# Shaping a minibinder against an actinomycete cutinase

The binder covers a stretch of this cutinase family protein from Actinomycetes that includes two strands, nearby helices and several loops. The first strand of the 90-residue minibinder slots between those target strands, while the rest of its sheet faces the loops.

Target sequence: MYSALQKKITGKTLSSYKVNYPADLSLTSAAQGNTDLVNHVKSQAAACPNQRFILVGYSQGANVVDNSIGISSAGAVVGSPIVATIPAALEPRVAAVLLFGNPIRAIGKSVTGTYQSRTIDFCAKGDPVCENGGGDVGAHLGYTANADAAATFAAGKV

Starting binder: VQVLEVDDDAFRLLMRRYYDDDGRYVGRILVVEDADDDDPDSEAYIYVYVDGEAHRYRSRLGRLRRDLEALRRRYGLPKPEEVSYYRFRR

Folding the sequences together gives this model.
Amino acid sequence: MYSALQKKITGKTLSSYKVNYPADLSLTSAAQGNTDLVNHVKSQAAACPNQRFILVGYSQGANVVDNSIGISSAGAVVGSPIVATIPAALEPRVAAVLLFGNPIRAIGKSVTGTYQSRTIDFCAKGDPVCENGGGDVGAHLGYTANADAAATFAAGKV
Amino acid sequence: VQVLEVDDDAFRLLMRRYYDDDGRYVGRILVVEDADDDDPDSEAYIYVYVDGEAHRYRSRLGRLRRDLEALRRRYGLPKPEEVSYYRFRR
């Protein structure tokens, strides 16, 4: 995803941060990711008054992003309850949200509210993680095909 | 501008779909398990989809076969017609 963003976003300094969490099936994995993401946003926003963010979440990582922007992933595949949210004062610092294989979609949920217009959500046809009744488990690995479209969307937000 | 990346580690998906005697779809079971862990105590999740509802159960890799059969019987699901298996890696 990052290299596609570099190609589309010119004239701005880009950097990346990988959210530090287990990314496994433990009961605390998504909660650790949720905590790390929110703490990182707070720290960076405090240190850098003009810092803006693009949030990128894949699979369980989409659950982490959902929780961090106030949309509970509880009940979704590999989902968990919210343990932290980006403070309302910092919401304008989040320029875009890019979601791939987002598990809350399979339970009829999506990003709503102030983040809705800044979010693009990709669910491959047949992906059982994000599509209720999905029959193609291999579809969950095909999201590199969406990288260019996601980068174009994000470039329009920065 | 900083890109915050929230990736996921590889895990395996196994899916069984169930059909009645007329060939009509009646439900499915999705299993999520660790991709590279053969430890029988490794965690697994079983999601049973019947009557438009999803039910989540915790299992272990070493109990998965027994737990799947128990859940199939509990929900009155007929013999499985299809199993899909796929592993995710970083």

All structures and binding effects here are computed, and only experiments could confirm them. Each trial modifies the current lead, meaning the best design so far, and is compared with it. Substitutions always refer to the binder.

## The sheet and its facing loops

Q: Does the R28Q variant hold the target more tightly or less?

A: Plainly more tightly, the prediction says. In the binder's third strand, both arginine and glutamine rest against target G133, but glutamine adds a hydrogen bond to the backbone of target G134. A short amide plausibly suits this glycine-rich loop, where the backbone offers the polar partners. Binder R17 and G52 also gain hydrogen bonds to the loop. R28Q is carried forward.

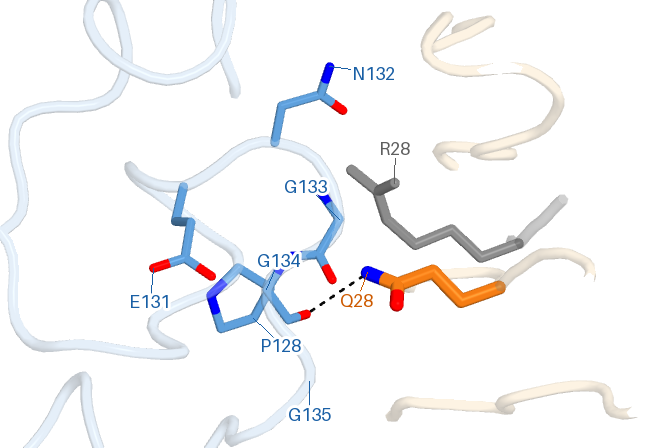
R28Q beside target G133 and G134, with the old side chain gray, the new one orange and target residues blue. Only one of the repeated predictions is pictured each time, with dashes for its possible hydrogen bonds; some don't hold up in repeat predictions, and the text doesn't count them.

Q: Is the E43W version a better binder than the current lead?

A: No, they are predicted to be on par. Glutamate in the fourth strand only grazes target L25 and L27, whereas tryptophan settles against L25. That hydrophobic contact may be offset by losses elsewhere, including binder G52's hydrogen bond to target N132. The lead is unchanged.

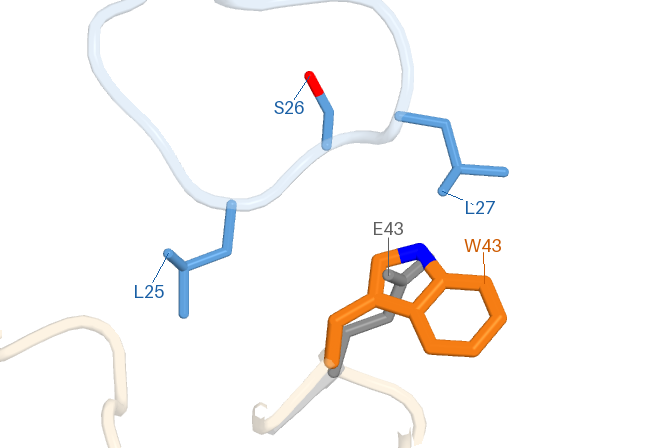
E43W near target L25, S26 and L27.

## The inserted strand and the sheet behind it

Q: Is binding increased, decreased or unchanged by L4P with Y49S?

A: Greatly decreased, as modelled. In the first strand, binder L4 nestles among target L37, H40, F53 and L55 and pairs its backbone with I54 and V56. Proline has no backbone NH, and it loses the I54 bond along with the H40 contact. Position 49, in the fourth strand, has only glancing contacts either way. Broken strand pairing is the likelier cause, though neither substitution is tested alone. Both are dropped.

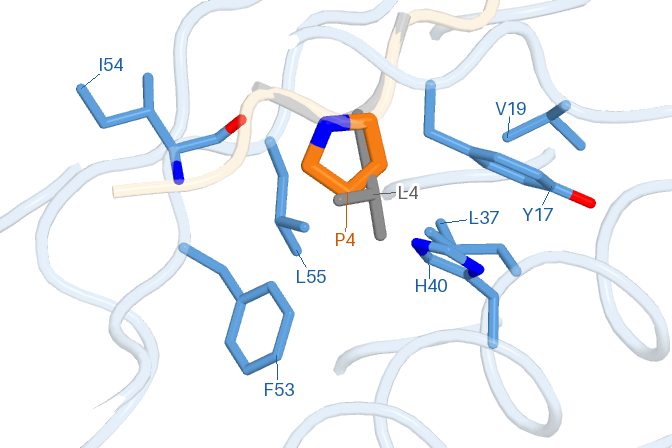
L4P among target L37, H40, F53, I54 and L55.

Q: What consequence do R17Y and Y49H together have?

A: Predicted binding becomes much weaker. In the lead, second-strand R17 lies against target G135 and hydrogen-bonds to the G133 backbone, while binder Y49 skims the same loop. The variant cannot be placed reliably on the target, so there are no new contacts to explain the loss. Neither is kept.

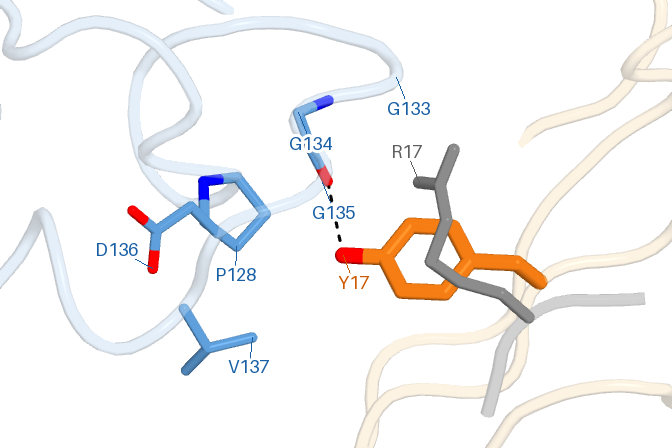
R17Y by the target loop containing G133, G134 and G135.

Q: Verdict on E5D with A10L?

A: Detrimental, by the prediction. First-strand aspartate keeps glutamate's backbone bonds to target Y17 and V19. In the following loop, alanine brushes target A23 and D24, while leucine finds no lasting partner. These contacts explain little, though aspartate's generally poor fit in strands could contribute. The lead stands.

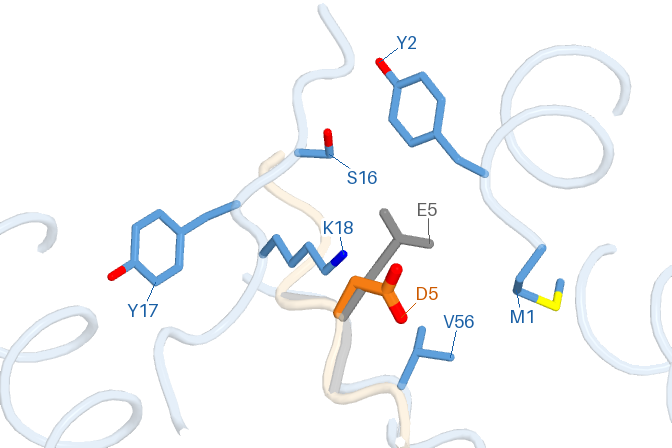
E5D alongside target S16, Y17 and K18.

Q: If the lead acquires Y45R and Y49N, which way does binding move?

A: Upward, in the model. Both sit in the fourth strand. At 45, tyrosine's contact with target L25 gives way to an arginine hydrogen bond to that residue's backbone. At 49, asparagine replaces a loosely engaged tyrosine and hydrogen-bonds to target N132. Polar partners appear to suit these loops, even though binder R17 loses its bond to target G133. The pair shares the credit and joins the lead.

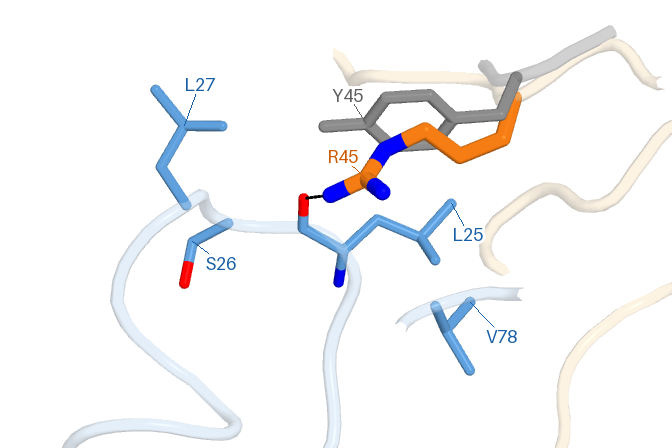
Y45R near target L25, S26, L27 and V78.

Q: Does binding improve or decline with M15L?

A: Most likely neither, according to the prediction. Second-strand methionine touches target P128 and V137, while leucine touches G135 and V137. One hydrophobic side chain seems to serve about as well as the other. Methionine stays.

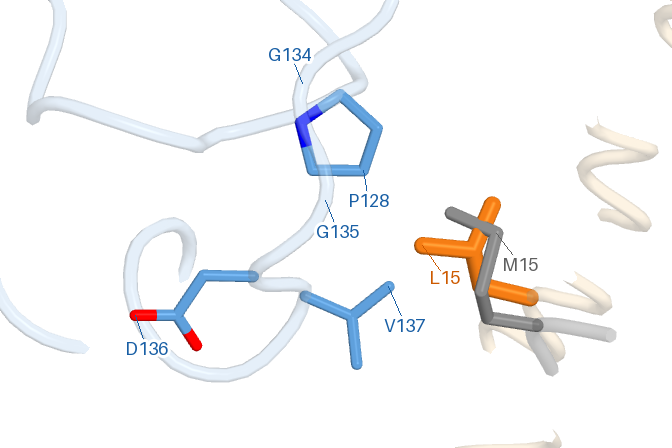
M15L near target P128, G135 and V137.

Q: Is the version with Q2K and E43R a better binder?

A: No, it is expected to be poorer. First-strand Q2 hydrogen-bonds to target H40 and lies against S16, Y17 and F53. Lysine preserves the backbone pairing and F53 contact but gives up the others, bonding to target Q44 instead. Arginine at 43 keeps glutamate's current contact with target L25 and adds S26. Binder N49 also loses its bond to target N132. The lost hydrogen bonds may matter, but the two effects cannot be separated. Both are discarded.

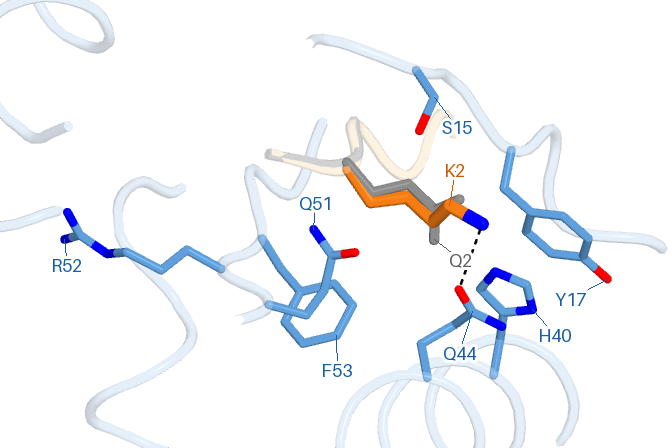
Q2K among target Y17, H40, Q44 and F53.

## The outer strands

Q: Does R56D increase binding, decrease it or leave it unchanged?

A: It decreases predicted binding. Arginine in the fifth strand reaches target G75, whereas aspartate makes no persistent contact, probably because it is too short. Binder R45's hydrogen bond to target L25 also disappears. R56 remains.

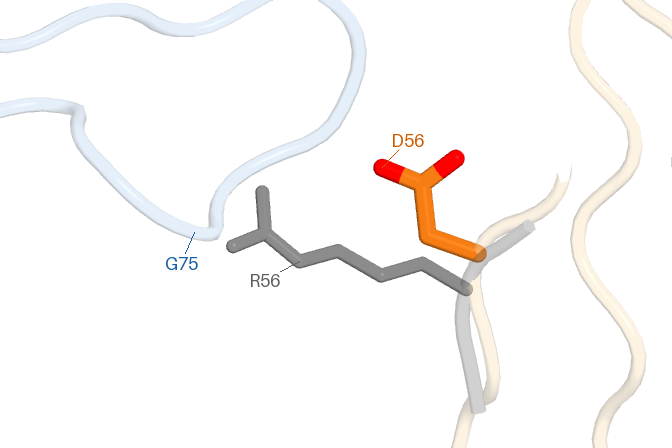
R56D near target G75.

Q: What does Y86A do to binding?

A: Modelled binding becomes stronger. Tyrosine in the sixth strand contacts target V137, yet the much smaller alanine touches both V137 and L141. Binder F88 also gains contact with target H140. Removing bulk may let this edge sit closer to the target helix. Y86A enters the lead.

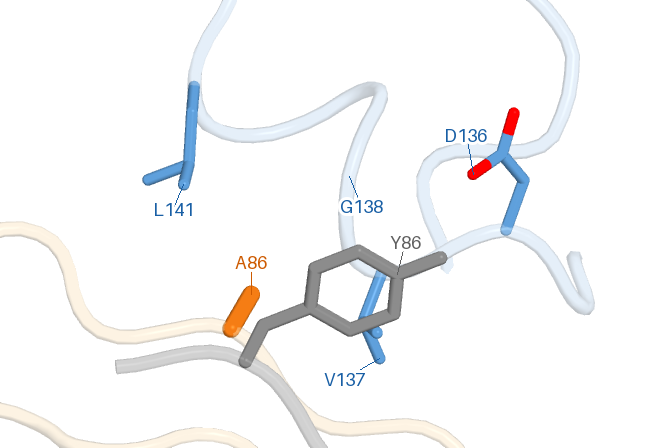
Y86A facing target V137, G138 and L141.

Q: Verdict on S84T?

A: Neutral, as computed. Serine and threonine at this sixth-strand position both sit at the fringe of target V137, so the extra methyl group apparently finds little to do. Serine is retained.

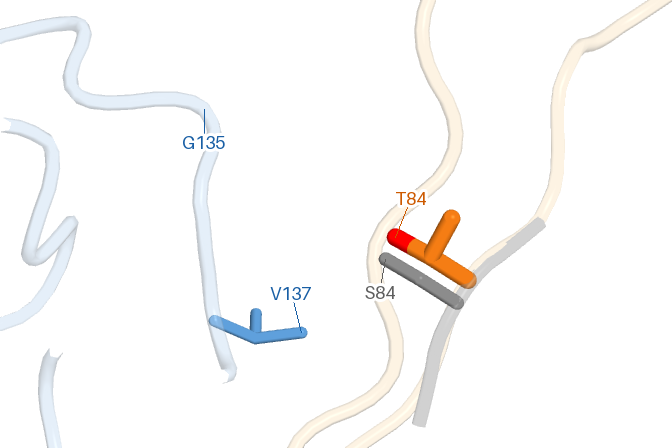
S84T near target G135 and V137.

## The strand pocket and the interface rim

Q: Were the lead to take on L4E and R45T, where would binding go?

A: Sharply downward, the model suggests. Glutamate maintains leucine's backbone pairing and hydrogen-bonds to target H40, but loses L37 and puts a charge beside F53 and L55. Binder Q2 meanwhile loses its own bond to H40. Threonine at 45 gives up arginine's bond to target L25 and gains nothing steady. Charge in a greasy pocket and the lost loop contact could both hurt. Neither substitution survives.

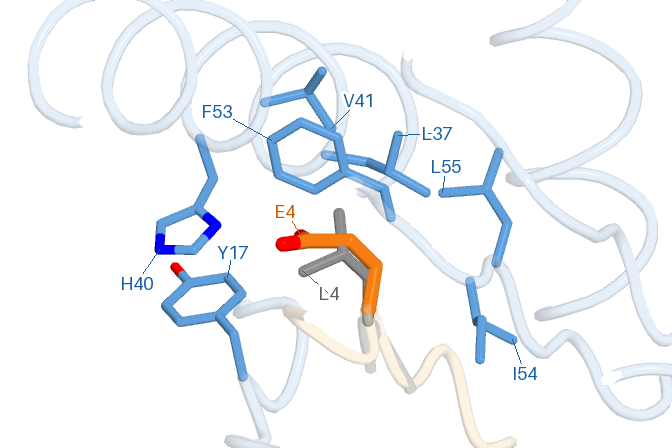
L4E among target L37, H40, V41, F53 and L55.

Q: Does binding get worse or better with Y85H and A86S?

A: Worse, by the computed estimate. In the sixth strand, Y85 grazes target V137 and A86 sits against V137 and L141. Neither replacement holds a contact, and binder F88 comes away from target Y58, H140 and L141. More polar side chains may suit this hydrophobic patch poorly, although neither can be blamed alone. The lead keeps Y85 and A86.

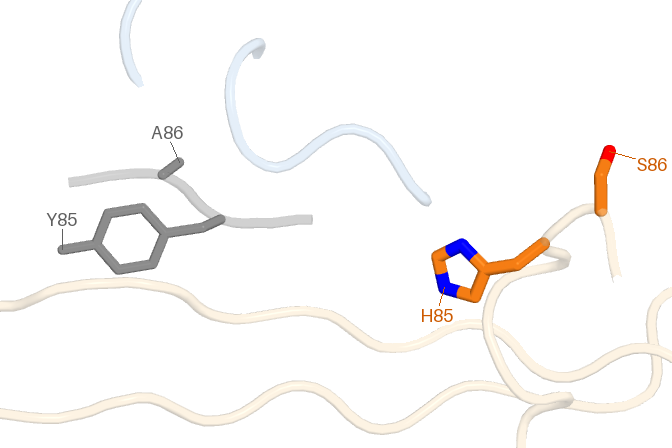
Y85H and A86S, with the old binder laid onto the new pose and no target residue near enough to draw.

Q: Does the version with D8P and F88I bind better than the current lead?

A: Yes, it is predicted to be the better binder. In the loop after the first strand, proline keeps aspartate's contacts with target Y58 and S59 but gives up its hydrogen bonds to S59 and Q60. In the binder's tail, isoleucine retains phenylalanine's contacts with target Y58 and H140 but loses L141. Binder D9 gains a backbone bond to target A23. Proline may steady the loop, but the contacts do not fully explain the gain or show which substitution drives it. Both are adopted.

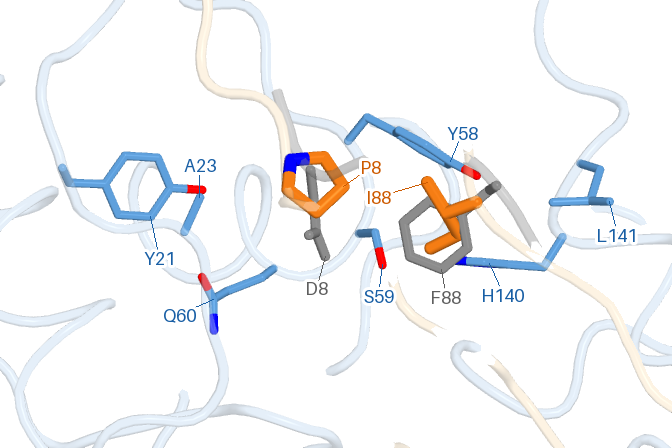
D8P and F88I near target Y58, S59, Q60, H140 and L141.

Q: Is binding increased, decreased or unchanged by R17V?

A: Decreased, in the prediction. Binder R17 extends to target G135, while valine keeps no stable contact. A long, flexible side chain seems useful here, which also fits the earlier result for R17Y with Y49H. Arginine stays.

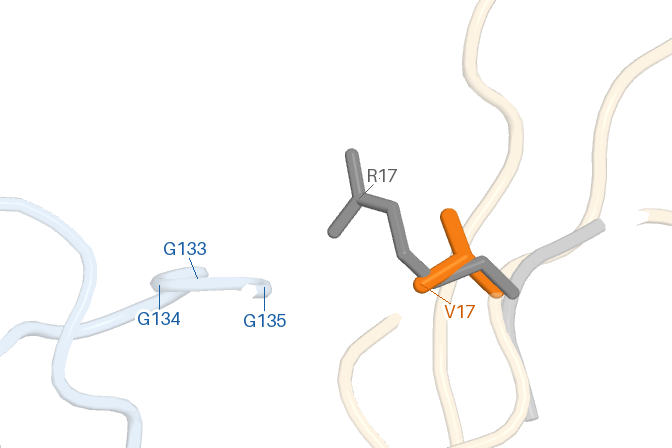
R17V beside target G133, G134 and G135.

## What this target wants

The best design overall carries D8P, R28Q, Y45R, Y49N, Y86A and F88I. It is predicted to bind far better than the starting binder, with a confidently modelled interface.

Final binder: VQVLEVDPDAFRLLMRRYYDDDGRYVGQILVVEDADDDDPDSEARIYVNVDGEAHRYRSRLGRLRRDLEALRRRYGLPKPEEVSYARIRR

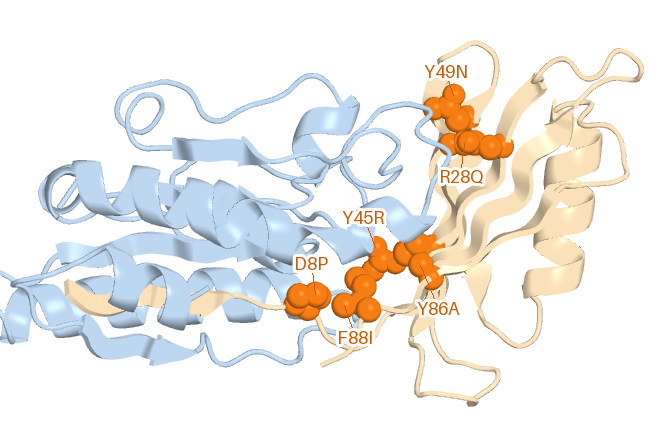
The final complex, with the target pale blue, the binder pale orange and side chains that differ from the start as orange spheres.

The predictions favor an intact first strand, paired with target strands on both sides. Binder Q2 meets target H40, while hydrophobic L4 and V6 fill the neighboring pockets.

Toward the target loops, they favor polar side chains with suitable reach: binder Q28 for the G134 backbone, R45 and N49 together for L25 and N132, and long arginines at 17 and 56. Near target V137 and L141, small, nonpolar alanine is preferred at binder position 86. Binder P8 and I88 are favored as a pair beside target Y58, while positions 15 and 84 tolerate the conservative swaps tried.

The predictions argue against the short replacements tried at binder positions 17 and 56. Proline or charge at 4, lysine at 2 and serine at 86 also look best avoided, though each is tested only alongside another substitution.